# Mutations in an antibody Fv modelled against a bacterial DUF192 protein

The target was a bacterial DUF192 domain-containing protein, possibly represented by a single domain. Its binding site consisted mainly of loops, with contributions from a helix and from strands.

Target sequence: MVLEPEGAPPVEVRVEVADTPAARQRGLMFRRHMPRDAGMLFIFPRAEPRSFWMRNTFLALDILFIGADRRVVGVVEHASPLTDDSRAVEADSQYVLEVHAGFARTHSLSTGTPVRFTGLPEE

Starting antibody Fv: VH: EVQLVESGGGLVQPGGSLRLSCAASGFDVRRYDMTWVRQAPGKGLEWIGYIHPVSSRAYYASWAKSRSTISRDTSKNTVYLQMGSLRAEDMAVYYCARQSGTNNPTGEAWGQGTTVTVSS VL: AIRMTQSPSSFSASTGDRVTITCQASESISGALSWYQQKPGKAPKLLIYYADILESGVPSRFSGSGSGTDFTLTISSLQPEDFATYYCAQYTDDEDIQEVFGGGTKVEIK

Predicted starting complex, target first:
């Protein structure tokens, strides 16, 4: 997938897709390594408020919430490993991207950033 | 340290309403999804609904949507369940629980419950 | 809405027995399932989530398995404190966001 921040170079992220209830629940749990340009893309059947946790998650993550219009609608930065409190934003999201903590700041990714999905059917 | 205390149960009349409270301590209700579940005497567990920590949007079981409201007062760290048009089948122990994450399991922390009795 | 069917509804067992409880979903849920233990007069206690992950503080004699529509809770060696009712639960986000409980399985002392 590609994120296109205003005033900064486009960013390509190699994603694993979690598009089933079980895959979304498992997420990045128990992962000890992820390439710095990789992430997980969570795909939901509709745009709604979403909650994420860091249970059993050893990697520190940035969580980008993406609306049905394929724009970032919120960012939770530096979600701490092994914490259970909900990470959420007020806006509805249909997609969520998890990447290494610090990624969003490094690449100037913020609310309003357009997103393109490459290699996905229909999208 | 995490504690949930339900209150507001008691005897109600058919067609009446209830307003239950879930007072949380040891955590902030703004940081967790909060859930209501009930259990009729001698019966299994029945999910009622939950409230999202940031948007405060509530979700309900289909049977509960038309007569239930889940809300909260973050200044009191308290979650509420209001339910109207009560019937005999609404007689139950009502639990609140803390949960979080996508496709949340019903939580690791539960209150002791508050009992609602519907007179006949 | 997804229906959850537990089997058996009750049974008797002895301390030390290997116990298996089954939960069947009416549609494939690919492991989006939790197990709870409830003793009389107490609130439910989470044992297992996401089909096979033990909740913190739960003894290792408990294990979960399954995927799709068929899920099992196993107690490898039943202890006196394990006589209780066990519930499965599934979270669904298909039509409406819901959590659905099974009918329960009561494990009684033989």
């Amino acid at each position: 997938m590609v994120l296109e921040p205003e005033g900064a170079p486009p960013v390509e992220v190699r994603v694993e897709v979690a598009d089933t209830p079980a895959a979304r629940q498992r997420g990045l749990m128990f992962r000890r390594h992820m390439p710095r340009d990789a992430g997980m893309l969570f795909i939901f059947p509709r745009a709604e408020p979403r909650s994420f946790w860091m249970r059993n998650t050893f990697l520190a993550l940035d969580i980008l919430f993406i609306g049905a219009d394929r724009r970032v609608v919120g960012v939770v930065e530096h979600a701490s490993p092994l914490t259970d409190d909900s990470r959420a934003v007020e806006a509805d999201s249909q997609y969520v991207l998890e990447v290494h903590a610090g990624f969003a700041r490094t690449h100037s990714l913020s609310t309003g950033t357009p997103v393109r999905f490459t290699g996905l059917p229909e999208e | 340290e995490v504690q949930l205390v339900e209150s507001g149960g008691g005897l109600v009349q058919p067609g009446g309403s209830l307003r239950l409270s879930c007072a949380a301590s040891g955590f902030d209700v703004r940081r967790y999804d909060m859930t209501w579940v009930r259990q009729a005497p001698g019966k299994g567990l029945e999910w009622i609904g939950y409230i999202h920590p940031v948007s405060s949007r509530a979700y309900y079981a289909s049977w509960a949507k038309s007569r239930s409201t889940i809300s909260r007062d973050t200044s009191k760290n308290t979650v509420y369940l209001q339910m109207g048009s009560l019937r005999a089948e609404d007689m139950a122990v009502y639990y609140c629980a803390r949960q979080s994450g996508t496709n949340n399991p019903t939580g690791e922390a539960w209150g002791q419950g508050t009992t609602v009795t519907v007179s006949s | 809405a997804i229906r959850m069917t537990q089997s058996p509804s009750s049974f008797s067992a002895s301390t030390g027995d290997r116990v298996t409880i089954t939960c069947q979903a009416s549609e494939s849920i690919s492991g989006a399932l939790s197990w709870y233990q409830q003793k009389p007069g107490k609130a439910p206690k989470l044992l297992i989530y996401y089909a096979d992950i033990l909740e913190s503080g739960v003894p290792s004699r408990f294990s979960g398995s399954g995927s799709g529509t068929d899920f099992t809770l196993t107690i490898s060696s039943l202890q006196p404190e394990d006589f209780a009712t066990y519930y499965c639960a599934q979270y669904t986000d298909d039509e409406d966001i819901q959590e659905v409980f099974g009918g329960g399985t009561k494990v009684e002392i033989k």

Residues were numbered sequentially along each chain, without an antibody numbering scheme. Initially, the heavy chain lay against target P49–W53 and D84–D92, the light chain reached target R24–F30 and R46, and both met target R55.

All structures and outcomes described here were computed, and none reflects a measured affinity. Each design was made from, and compared with, the best one so far, termed the baseline.

## 1. Heavy-chain S55L and G101M

The design combining heavy-chain S55L and G101M was strongly disfavored by the calculation. S55, in CDR-H2, had rested against target E90, while G101, in CDR-H3, had grazed target S51, F52 and S86. The mutant could not be placed reliably. Either larger side chain may have crowded the interface.

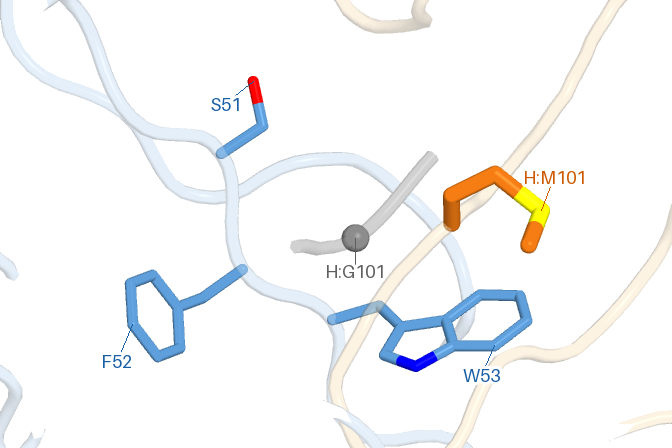
Heavy-chain G101M, overlaid on the earlier pose near target S51, F52 and W53, with the old residue gray, the new orange and the target blue. The close-ups each come from a single predicted structure, whose polar contacts are dashed; a bond that most other predictions lack is treated as absent in the text.

## 2. Light-chain A32F and D93E

Light-chain A32F with D93E was predicted to bind much more weakly. A32, in CDR-L1, had lightly contacted target P21, A22 and Q25. D93, in CDR-L3, had formed a salt bridge with target R24 and a backbone hydrogen bond to target R46. No dependable complex emerged. Since glutamate preserved the charge, added bulk or length was the likelier problem.

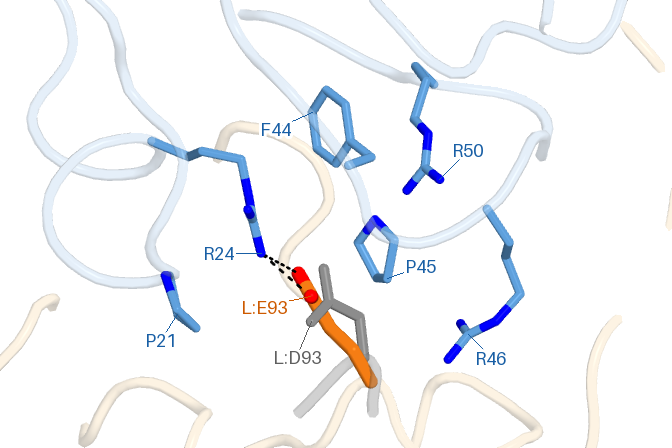
Light-chain D93E with target R24, R46 and R50.

## 3. Heavy-chain H52E

Heavy-chain H52E alone was predicted to bind far worse. The CDR-H2 histidine had lain against target P49 and hydrogen-bonded to the backbone of target R50, whereas the glutamate mutant had no well-defined placement. A negative charge may have been unsuitable in a loop facing target E90 and D92.

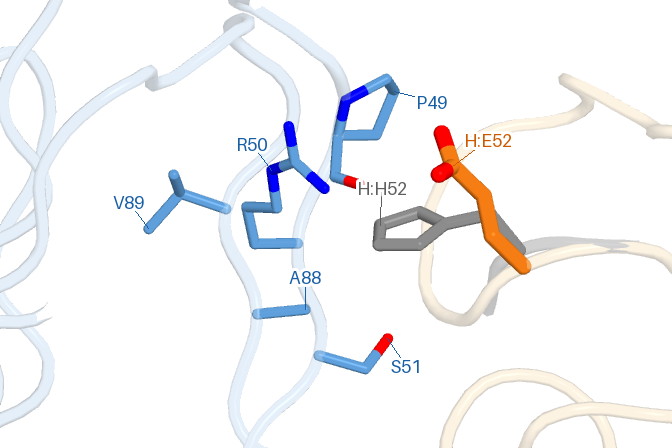
Heavy-chain H52E, overlaid on the earlier pose near target P49, R50 and S51.

## 4. Light-chain S30D and I53W

Light-chain S30D and I53W together left predicted binding essentially unchanged. In CDR-L1, D30 replaced a glancing contact with target A22 by a firmer one and hydrogen-bonded to target T20. In CDR-L2, W53 covered target R26, M29 and F30, where isoleucine had met only F30. Losses may have offset these gains: heavy-chain N103 gave up its backbone hydrogen bond to target Q25, and light-chain Y50 left target M29. Neither mutation was retained.

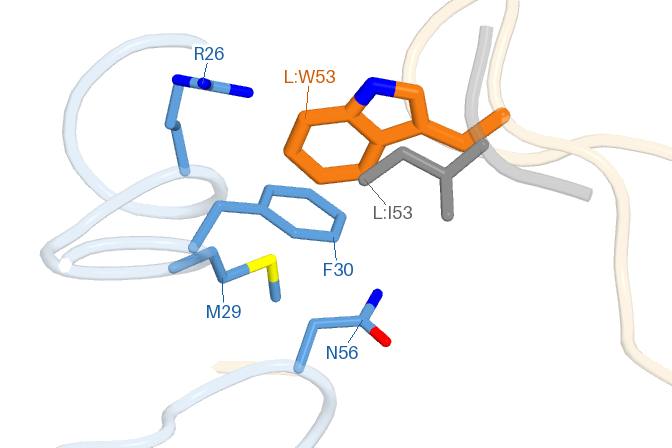
Light-chain I53W with target R26, M29 and F30.

## 5. Heavy-chain S55Y

On its own, heavy-chain S55Y was heavily disfavored by the calculation. Serine had fitted against target E90, but with tyrosine the binding geometry became uncertain. This suggested little room for a large side chain, and made S55L a plausible contributor to the result of design 1.

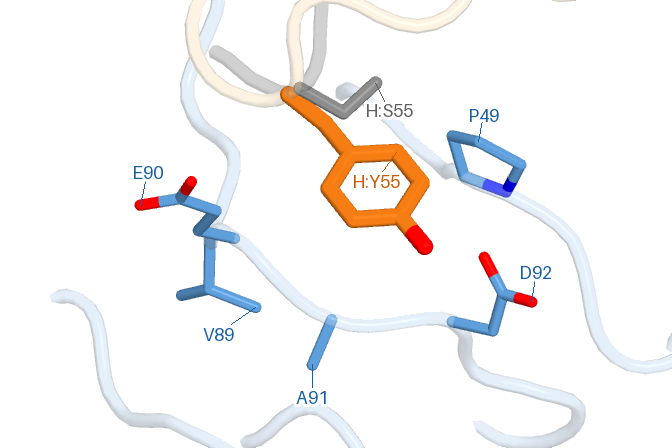
Heavy-chain S55Y with target P49, E90 and D92.

## 6. Heavy-chain S55I and R57N

Pairing heavy-chain S55I with R57N gave a design predicted to bind much worse. R57, also in CDR-H2, had contacted target P49 and formed a salt bridge with target D92, which neutral asparagine could not reproduce. Isoleucine meanwhile added bulk beside target E90. Either change could explain why no credible arrangement was found.

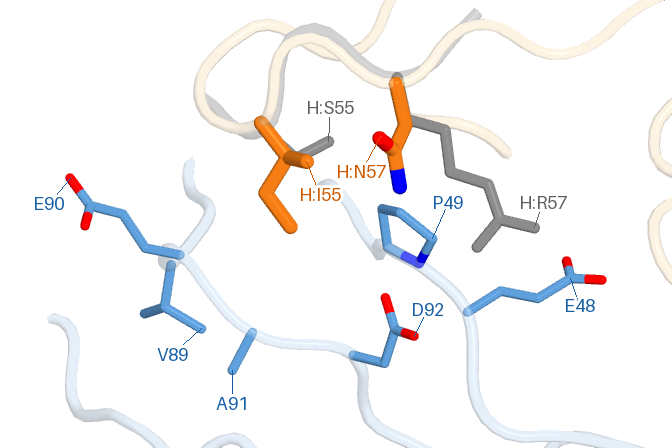
Heavy-chain S55I and R57N with target P49, E90 and D92.

## 7. Heavy-chain P105M

Heavy-chain P105M was neither favored nor disfavored by the calculation. Neither residue at this CDR-H3 position touched the target consistently. Neighboring contacts shifted, with heavy-chain T102 gaining target R24 and F52, and heavy-chain N103 exchanging a backbone hydrogen bond with target Q25 for one with target S51. The starting design remained the baseline.

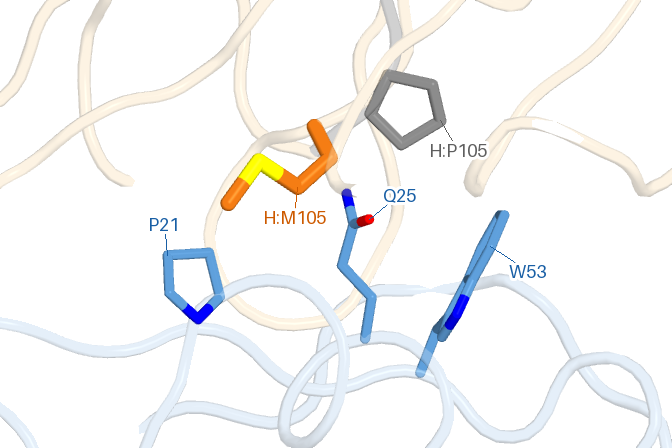
Heavy-chain P105M with target P21, Q25 and W53.

## 8. Heavy-chain S55P and T102E

With heavy-chain S55P and T102E, the Fv was predicted to bind far more weakly. S55 had contacted target E90, and T102, in CDR-H3, had made hydrogen bonds to the backbone of target S51. The model settled on no clear binding mode. Proline may have distorted CDR-H2, or glutamate may have brought an unsuitable charge.

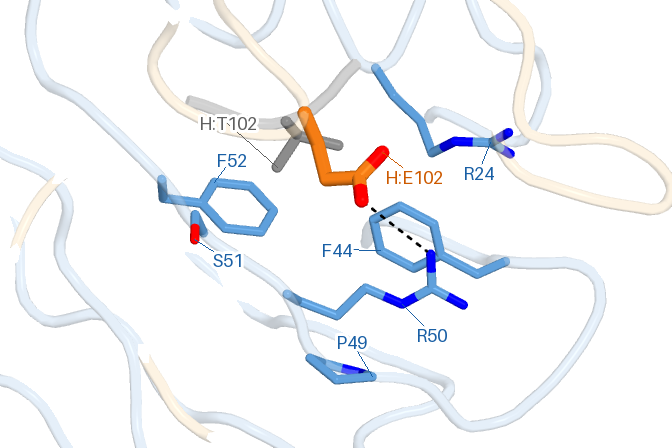
Heavy-chain T102E with target R24, S51 and F52.

## 9. Heavy-chain H52K and light-chain I53L

Heavy-chain H52K with light-chain I53L was predicted to bind better, and became the baseline. K52 stayed against target P49 without histidine's hydrogen bond to target R50, while L53 preserved the contact with target F30. Heavy-chain R31 and P53 gained contacts with target S86, although heavy-chain D33 lost its hydrogen bonds to target S51 and S86, and heavy-chain S55 left target E90.

These exchanges did not clearly explain the improvement, and neither mutation was tested alone. A preference for positive charge near the acidic target loop would fit both this result and H52E, though lysine formed no salt bridge.

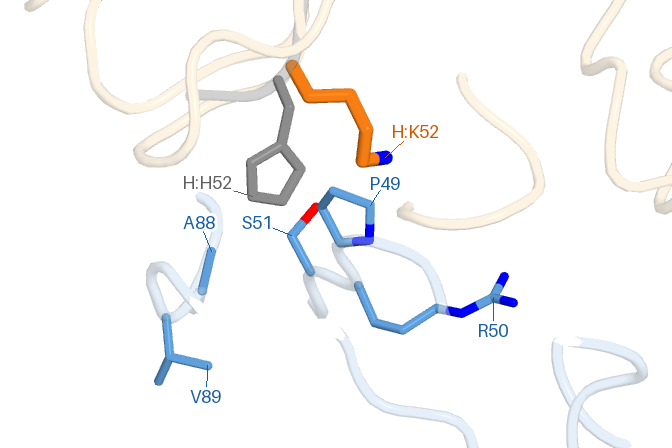
Heavy-chain H52K with target P49, R50 and S51.

## 10. Light-chain Y49N

Light-chain Y49N was predicted to bind much more weakly than the new baseline. This framework tyrosine had lain against target W53 and R55 and hydrogen-bonded to target N56. Asparagine sustained no contact, and light-chain Y50 also lost target W53. The broad aromatic ring probably supplied reach and surface that a short amide could not.

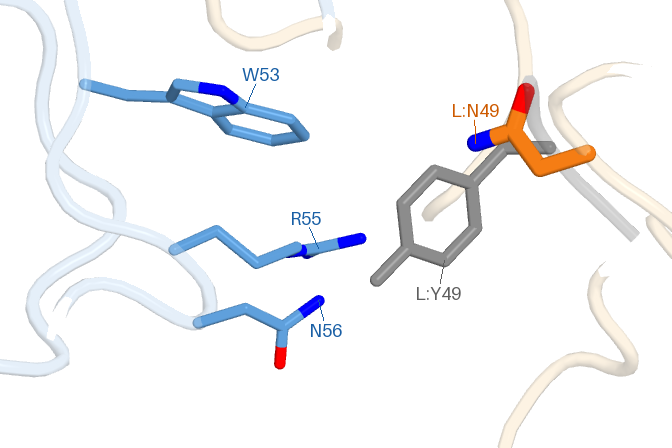
Light-chain Y49N with target W53, R55 and N56.

## 11. Heavy-chain N104Y

Heavy-chain N104Y was predicted to bind more tightly and was carried forward. In CDR-H3, asparagine had contacted only target Q25, whereas tyrosine also reached target P21. Heavy-chain S100 additionally gained a hydrogen bond to target S86. The ring probably helped by covering more of the target helix, where proline offered a nonpolar surface.

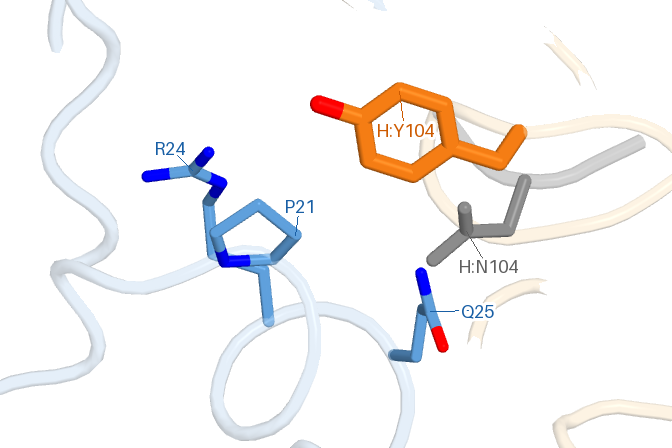
Heavy-chain N104Y with target P21, R24 and Q25.

## 12. Light-chain E55K and I97F

The calculation strongly disfavored light-chain E55K combined with I97F. E55, in CDR-L2, had formed a salt bridge with target R55, while I97, in CDR-L3, had only brushed target R46 and E48. The mutant's position on the target was unresolved. Repulsion between lysine and arginine was a likely cause, although the larger phenylalanine could also have contributed.

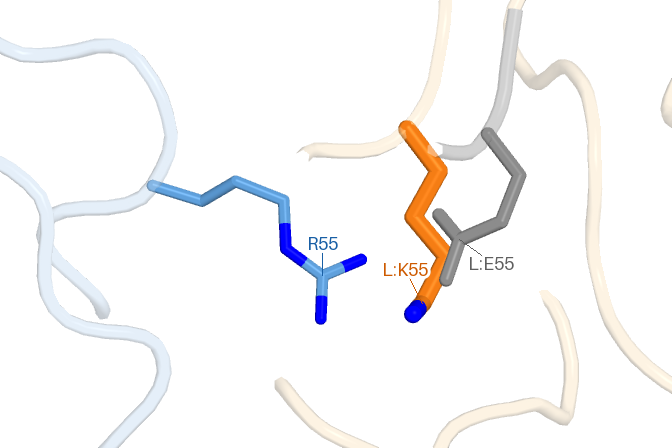
Light-chain E55K with target R55.

## 13. Heavy-chain R57F and S100Y

Heavy-chain R57F and S100Y yielded a design predicted to bind far worse. Phenylalanine could not replace the salt bridge from R57 to target D92. S100, in CDR-H3, had sat against target W53, hydrogen-bonding to target S86 and the backbone of target D84, in a space perhaps too narrow for tyrosine. Without a trustworthy model of the complex, the two effects could not be distinguished.

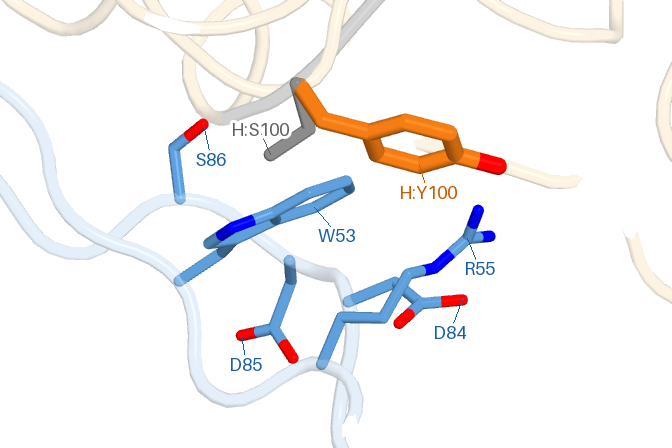
Heavy-chain S100Y with target W53, D84 and S86.

## 14. Heavy-chain Y59M and Y104F

Heavy-chain Y59M plus Y104F was markedly disfavored by the calculation. In CDR-H2, methionine lost the faint contacts of Y59 with target E48 and P49. F104 no longer reached target P21 and only skimmed target Q25. The hydroxyl of Y104 may therefore have helped to position its ring, although Y59M could have shared responsibility.

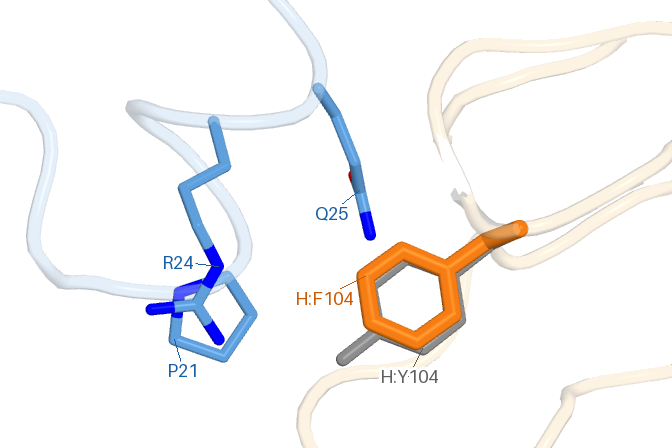
Heavy-chain Y104F with target P21, R24 and Q25.

## 15. Heavy-chain R31N and T102K

Heavy-chain R31N with T102K was favored by the calculation, and both were retained. In CDR-H1, N31 lost arginine's contact and salt bridge with target D85 but kept the backbone hydrogen bonds to target S86. T102 had by then contacted only target F52, whereas K102 lay against target F42, F52 and W53 and formed a salt bridge with target E98. Heavy-chain G101 also gained a backbone hydrogen bond with target W53.

Lysine plausibly suited the site because its methylene groups could lie along aromatic rings while its amine reached an acid. This would also fit the result with T102E, but neither mutation at position 102 was isolated.

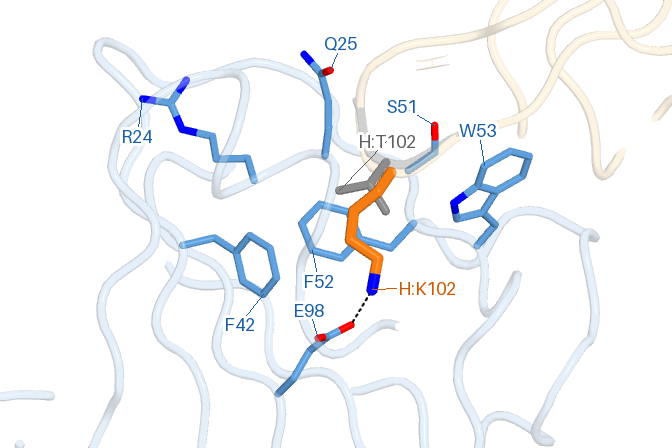
Heavy-chain T102K with target F42, F52, W53 and E98.

## The resulting design and the target's preferences

Design 15 was the best overall and was predicted to bind far better than the starting Fv, with a confidently modelled interface. It carried heavy-chain R31N, H52K, T102K and N104Y, and light-chain I53L.

Final sequence: VH: EVQLVESGGGLVQPGGSLRLSCAASGFDVRNYDMTWVRQAPGKGLEWIGYIKPVSSRAYYASWAKSRSTISRDTSKNTVYLQMGSLRAEDMAVYYCARQSGKNYPTGEAWGQGTTVTVSS VL: AIRMTQSPSSFSASTGDRVTITCQASESISGALSWYQQKPGKAPKLLIYYADLLESGVPSRFSGSGSGTDFTLTISSLQPEDFATYYCAQYTDDEDIQEVFGGGTKVEIK

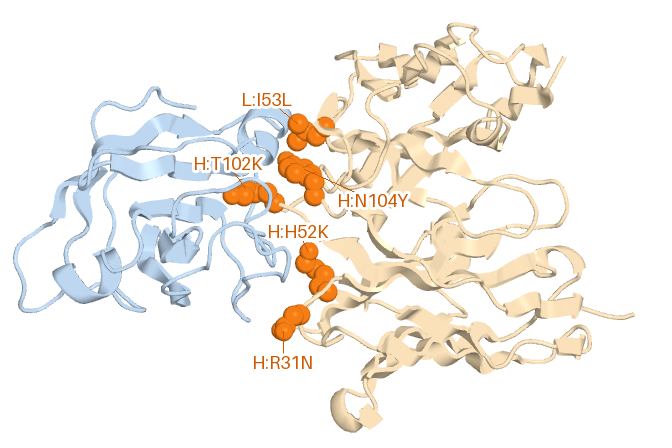
The whole final complex, with the target pale blue, the Fv pale orange and the side chains that differ from the start as orange spheres.

The predictions favored tyrosine at two positions, each supported by a single mutation: light-chain 49, against target W53, R55 and N56, and heavy-chain 104, against target P21, R24 and Q25. In the final model, heavy-chain Y104 also hydrogen-bonded to target R24.

Evidence from paired mutations favored a long, positive side chain at heavy-chain 102, reaching past the target's aromatic residues to E98, and lysine at heavy-chain 52, beside target P49. It also supported keeping heavy-chain R57 opposite target D92, light-chain E55 opposite target R55, and light-chain D93 near the target's arginines. Small residues appeared to suit heavy-chain 55, 100 and 101, while a hydrophobic residue at light-chain 53 covered target F30.

The clearest changes to avoid, according to the predictions, were glutamate at heavy-chain 52, tyrosine at heavy-chain 55 and asparagine at light-chain 49. More tentatively, they argued against breaking the salt bridges to target R55 and D92, or adding bulk where small residues already lay close to the target.